Redesigning a minibinder against an Acinetobacter polymer-forming cytoskeletal protein

The target was a polymer-forming cytoskeletal protein from Acinetobacter.

Target sequence: MKTLLIAALFTTLSLPAWADVQCSGSLKDRSISDNIFIGKQCTLINVQVDGNVMLADGAKAILRNSHIDGNLESKGRFAQLVATNNRIEGNIQLERGKLTQLHNNRVNGNIQLKNNRGTLNISRNQVDGNLECENNATPPVGGRNTVQGDKTGQCRRL

Starting binder sequence: SPLIRQIAQLQEDVEQVSYAIRQWKRQLKAVEATGSKSAAAKKKIAFLEGMIAKNKARLAKLRKKLRAKERFLARVRAAGLSPDDVDASS

All structures and effects on binding described here came from computer prediction, not from laboratory measurement.

The first step combined D13Y and K69V, and predicted affinity fell sharply. Asp13, in the binder's first helix, had hydrogen-bonded to the target's Asn52, although it lay near the like-charged Glu73. Lys69, in the second helix, had formed a salt bridge with the target's Asp34. The variant could not be placed reliably on the target. Tyrosine is much bulkier than aspartate and valine cannot form a salt bridge, so either replacement could have been responsible. The starting design remained the running best.

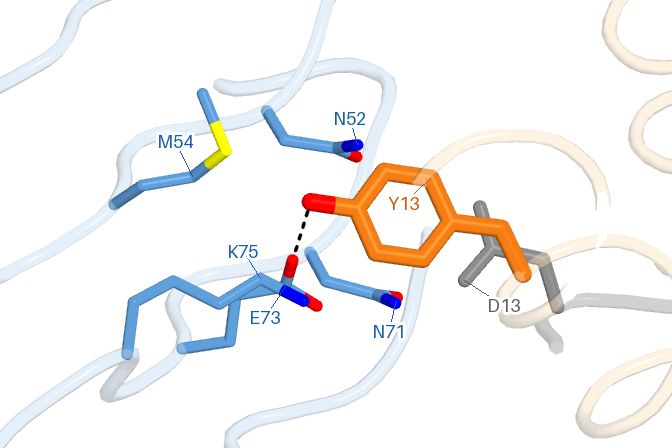
D13Y beside the target's Asn52, Asn71 and Glu73, with the old side chain in gray, the new one in orange and target residues in blue. Each close-up shows one of several predicted models, with close polar atoms joined by dashes; the text follows the consensus of the predictions, so the two can differ.

The next step, G50R with F72L, was predicted to be helpful. In the second helix, Gly50 had made no lasting contact, and arginine there only grazed the target's Gln148. Phe72 had rested against the target's Trp18, a contact that leucine did not hold steadily. Elsewhere, the binder's Arg5 gained a salt bridge to Asp20 and its Lys54 a hydrogen bond to the backbone of Asn108, while its Lys65 traded a hydrogen bond to the backbone of Asp50 for a salt bridge to Asp69. These indirect changes may explain the gain, which could not be assigned to either replacement. Both were carried forward.

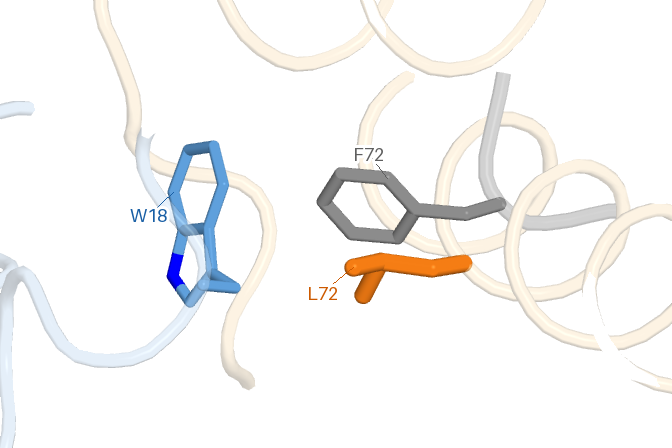
F72L beside the target's Trp18.

R58K came next and caused a large decrease in predicted affinity. Arg58, in the binder's second helix, had only brushed the target's Asp69, Gly70, Asn71, Glu89 and Gly90, yet with lysine there was no trustworthy model of the complex. Lysine keeps the positive charge, so charge alone was evidently not enough. Arginine's longer reach and flat guanidinium group may suit this acidic, glycine-rich patch, although such light contacts did not explain the size of the loss. Arg58 was retained.

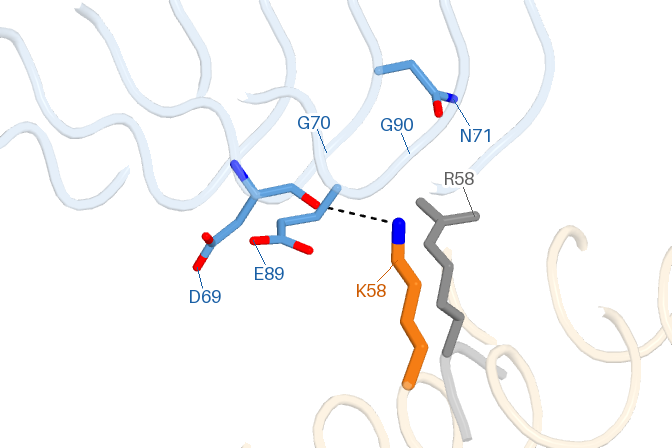
R58K with the target's Asp69, Gly70, Asn71, Glu89 and Gly90.

R58S, at the same position, was predicted to be very harmful. Serine has neither the charge nor the length to reach across that patch, and again no dependable binding arrangement emerged. The result supported the inference that something particular to arginine mattered here, and the running best was unchanged.

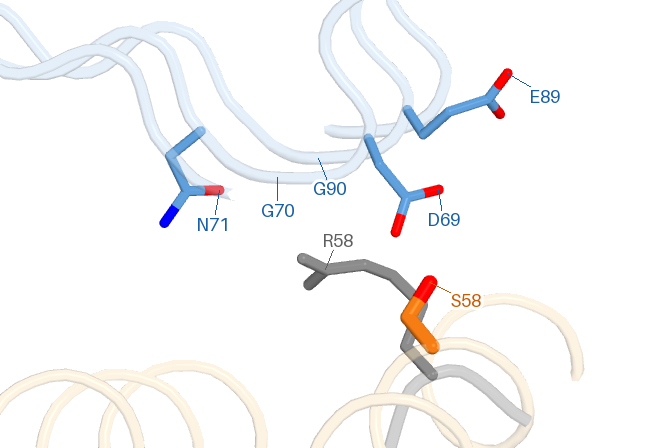
R58S, with the variant laid onto the earlier design's pose, near the target's Asp69, Asn71 and Glu89.

With R5Q and E12K, both in the first helix, predicted affinity decreased. Glutamine gave up Arg5's salt bridge to the target's Asp20, and lysine at position 12 turned a salt bridge with the target's Lys75 into a meeting of like charges. The binder shifted on the target. Its Lys65 and Lys69 gained hydrogen bonds to the target's backbone, but the links from its Gln6 to Asp34, Lys54 to Asn108 and Lys65 to Asp69 were lost. Either charge change, or the shift itself, could have contributed. The pair was discarded.

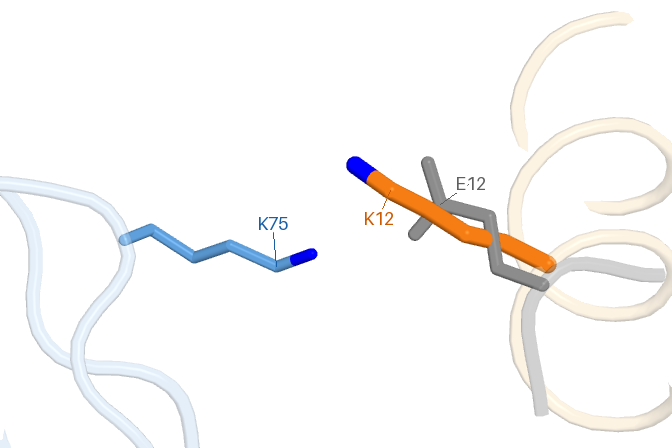
E12K beside the target's Lys75.

The step pairing R50W with A88E was predicted to be harmful. Tryptophan lay against the target's Asp128 and Gln148, where arginine had made only glancing contact, and Glu88, in the binder's tail, newly leaned on Trp18. The binder's Gln16 and Met51 also gained contacts, while its Phe47 lost its packing on Gly129. Added contacts therefore did not guarantee a better prediction. Putting a large aromatic ring in place of a positive charge beside an aspartate may have been unfavorable, but the cause was not isolated. Neither replacement was kept.

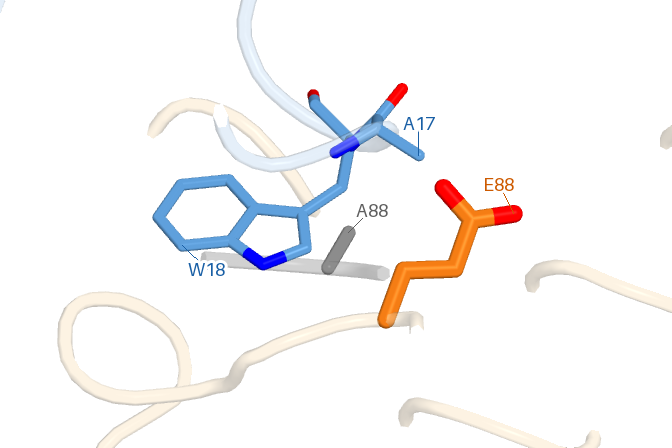
A88E with the target's Ala17 and Trp18.

Predicted affinity dropped steeply with K61R and K69H. These second-helix lysines had formed salt bridges with the target's Asp69 and Asp34, respectively, and the variant had no convincing placement. Arginine preserves charge but changes its geometry, whereas histidine is shorter and mostly neutral. Losing the charge at position 69 was a plausible cause, though K61R could not be excluded. Both lysines stayed.

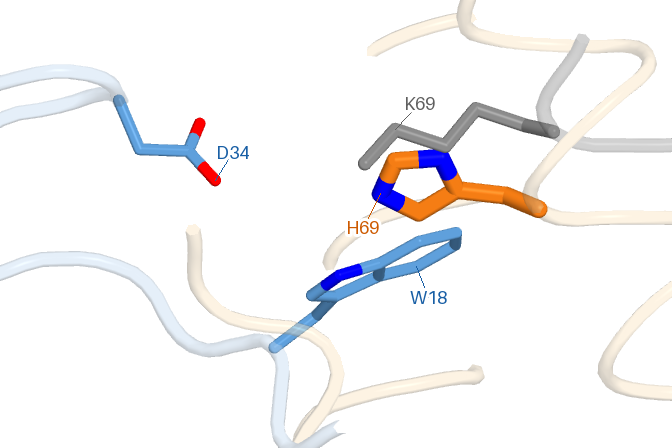
K69H with the target's Trp18 and Asp34.

D13E together with L81H was predicted to do substantial harm. The binder's Asp13 had hydrogen-bonded to the target's Asn52, while Leu81, in the loop after the second helix, had no stable contact. The complex could no longer be modelled with confidence. Glutamate keeps the charge but extends it by one carbon, so this site may need a short side chain. That would also fit the D13Y step, but neither step changed position 13 alone. The running best stood.

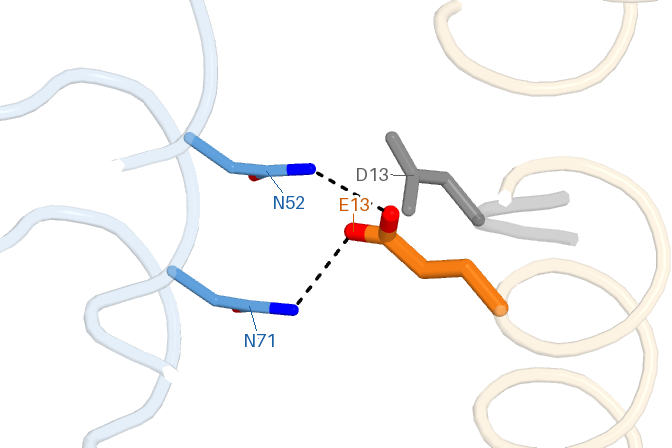
D13E with the target's Asn52 and Asn71.

The single replacement Q6N increased predicted affinity. Gln6, in the first helix, had packed against the target's Trp18 and Asp34 and hydrogen-bonded to Asp20, Asp34 and the backbone of Trp18. Asparagine kept only the hydrogen bonds to the aspartates. The binder's Lys69 now packed on Trp18, and its Lys65 regained the bond to the backbone of Asp50, although the salt bridges of Arg5 and Lys65 disappeared. The shorter amide may have let the helices settle more comfortably, but the contacts offered no clear explanation. Q6N joined the running best.

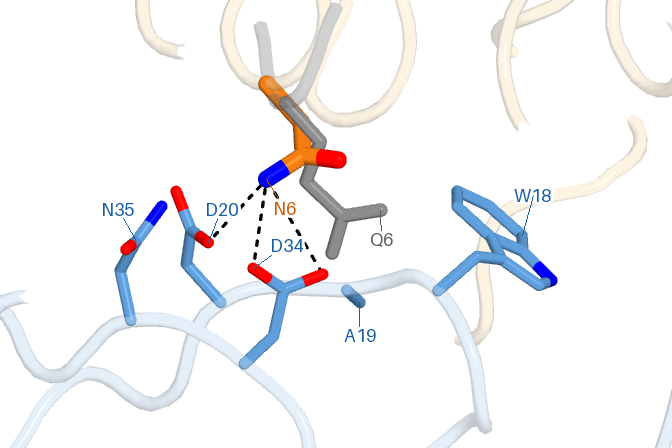
Q6N with the target's Trp18, Asp20, Asp34 and Asn35.

E12K was then paired with Y19F, a combination predicted to be harmless. Lys12 again faced the target's Lys75 in place of a salt bridge, and position 19, also in the first helix, made no steady contact as either residue. The binder's Lys65 gained a hydrogen bond to the backbone of Ser33, while its Gln16 lost one to Asn71. The Glu12 salt bridge thus appeared dispensable in this background, and its loss alone might not account for the earlier decrease. With no gain, the pair was not adopted.

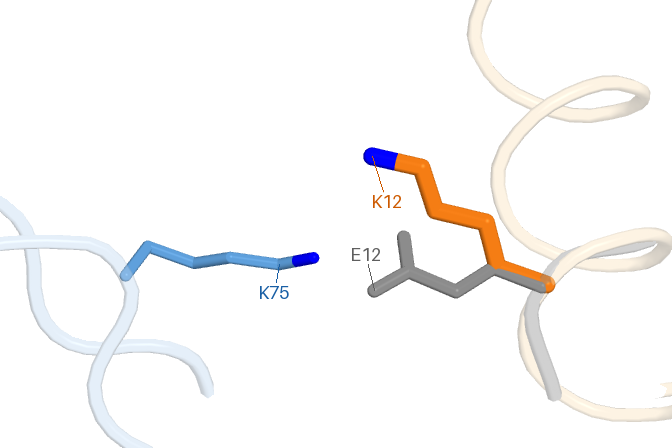
E12K next to the target's Lys75.

D87S left predicted affinity essentially unchanged. In the binder's tail, Asp87 had skimmed the target's Thr3, Leu4 and Trp18, and serine skimmed Ala17, Trp18 and Ala19. New hydrogen bonds linked the backbone of the binder's Ala88 to that of Trp18, and its Lys65 to the backbone of Ser33, without evident benefit. The tail was probably too loosely held for this to matter, and Asp87 remained.

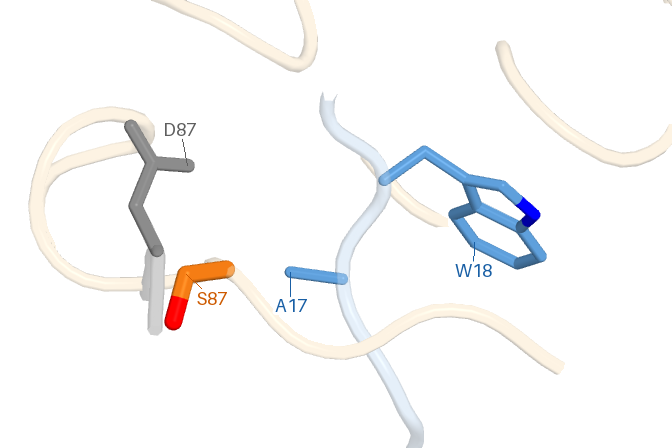
D87S with the target's Ala17 and Trp18.

A large decrease in predicted affinity followed R58S with K69M. In the running best, the binder's Arg58 had hydrogen-bonded to the target's Asn71, and its Lys69 had packed on Trp18, bonded to that residue's backbone and paired with Asp34. The variant yielded no reliable complex. Methionine could mimic lysine's hydrocarbon stem but not its charged tip. However, R58S alone had already produced such a loss, so this step revealed little about position 69. Both replacements were dropped.

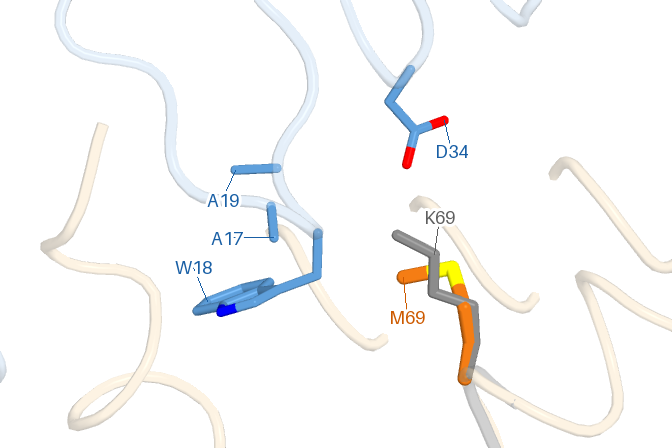
K69M, with the variant laid onto the earlier design's pose, near the target's Ala17, Trp18 and Asp34.

The step introducing Q23K and L81G was predicted to be helpful. Neither position 23, in the first helix, nor position 81, in the loop, touched the target consistently before or after. The new contacts arose elsewhere, as hydrogen bonds from the binder's Lys65 to the backbone of Ser33 and from its Lys69 to the backbone of Ala17. Glycine may have freed the tail, or lysine may have complemented the target's acidic surface from a distance, but the contacts did not establish either explanation. This variant became the running best.

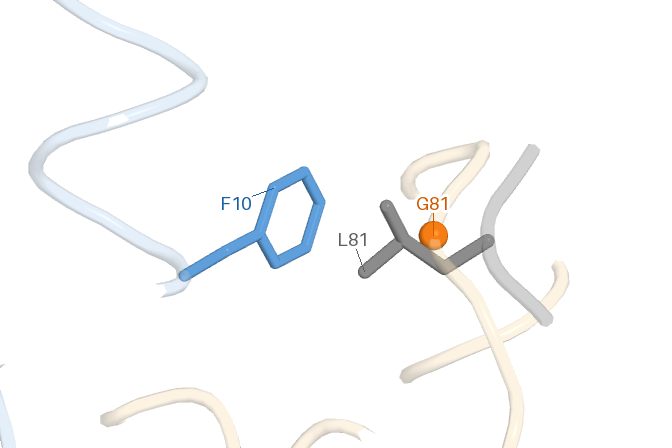
L81G with the target's Phe10.

K54N with A88S decreased predicted affinity. The binder's Lys54, in the second helix, had formed a salt bridge with the target's Asp128, and the shorter, neutral asparagine found no steady partner. Position 88 made no lasting contact as alanine or serine. The binder shifted, and its Asn6, which in the running best had packed on Trp18, no longer did. The missing salt bridge was the likelier cause, though it was not tested alone. The pair was set aside.

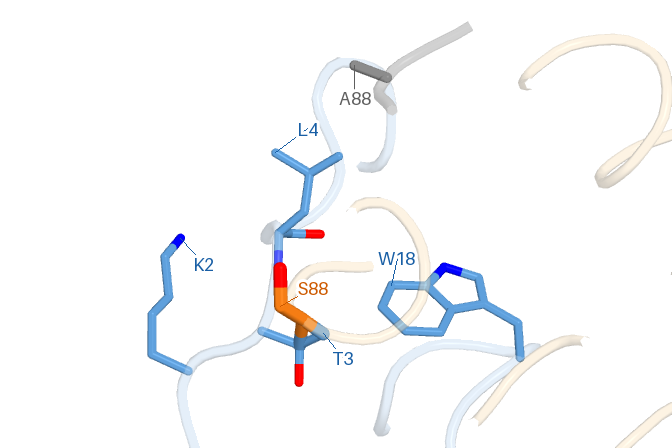
A88S, with the old binder laid onto the new pose, near the target's Thr3, Leu4 and Trp18.

D85S and V86A, both in the tail, made little difference to predicted affinity. Position 85 had no stable contact either way. Alanine gave up Val86's packing against the target's Trp18, and the binder's Asn6 lost its packing there too. These contacts therefore seemed to contribute little, and the running best was kept.

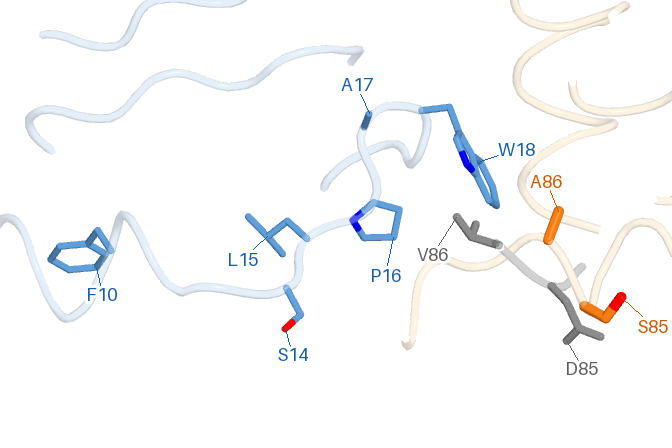
V86A and D85S with the target's Leu15, Pro16, Ala17 and Trp18.

The combination of R58V and D84E was predicted to be severely harmful. The binder's Arg58 had lightly touched the target's patch around Asp69, Asn71 and Glu89, and its Asp84, in the tail, had grazed Trp18. No credible placement was found for the variant. Short, nonpolar valine offers neither reach nor hydrogen bonding, and the earlier single replacements made the loss of arginine the probable cause. Neither change was carried forward.

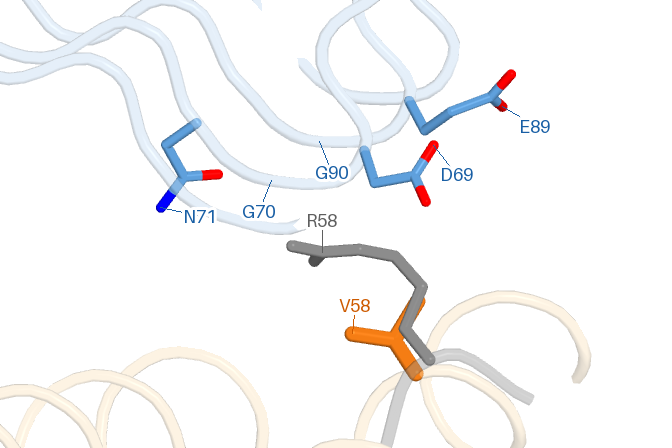
R58V with the target's Asp69, Gly70, Asn71, Glu89 and Gly90.

The best design overall carried Q6N, Q23K, G50R, F72L and L81G. Its predicted affinity was far higher than that of the starting design, and its interface was modelled with confidence.

Final binder sequence: SPLIRNIAQLQEDVEQVSYAIRKWKRQLKAVEATGSKSAAAKKKIAFLERMIAKNKARLAKLRKKLRAKERLLARVRAAGGSPDDVDASS

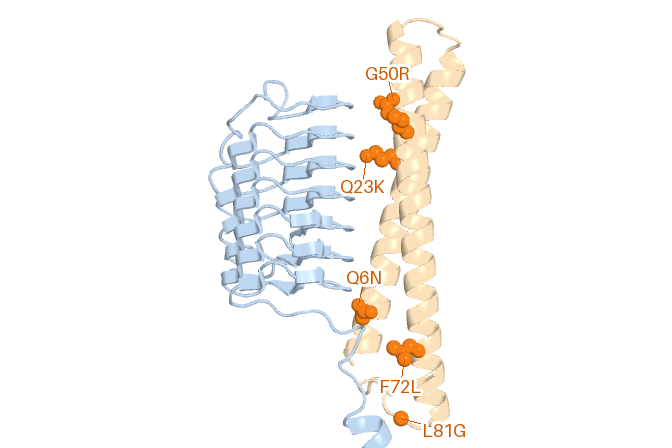
The final complex, with the target in pale blue, the binder in pale orange and the side chains that differ from the start as orange spheres.

For this target, the predictions favored a second helix that offered long, positive side chains to acidic residues. In the final model, the binder's Lys44 paired with the target's Asp150, Lys54 with Asp128, Lys61 with Asp69, and Lys65 and Lys69 with Asp34. The clearest requirement was arginine at binder position 58, where even lysine was not tolerated despite the sparse contacts. The binder's nonpolar Phe47 and Met51 covered the target's Gly129, while its Pro2, Leu3, Asn6, Lys69, Leu72 and Val86 gathered around Trp18.

On the first helix, the predictions favored polar side chains of suitable length: asparagine over glutamine at position 6 and, less certainly, aspartate at position 13 facing the target's Asn52. The binder's Gln9 bonded to Lys75 and its Gln16 to Asn71 and Gln93, while Glu12 and tail positions 85 to 87 appeared more forgiving. The change most clearly to avoid was replacing Arg58. Paired replacements also argued, more tentatively, against enlarging Asp13, removing the charge of Lys54 or Lys69, or placing tryptophan at position 50.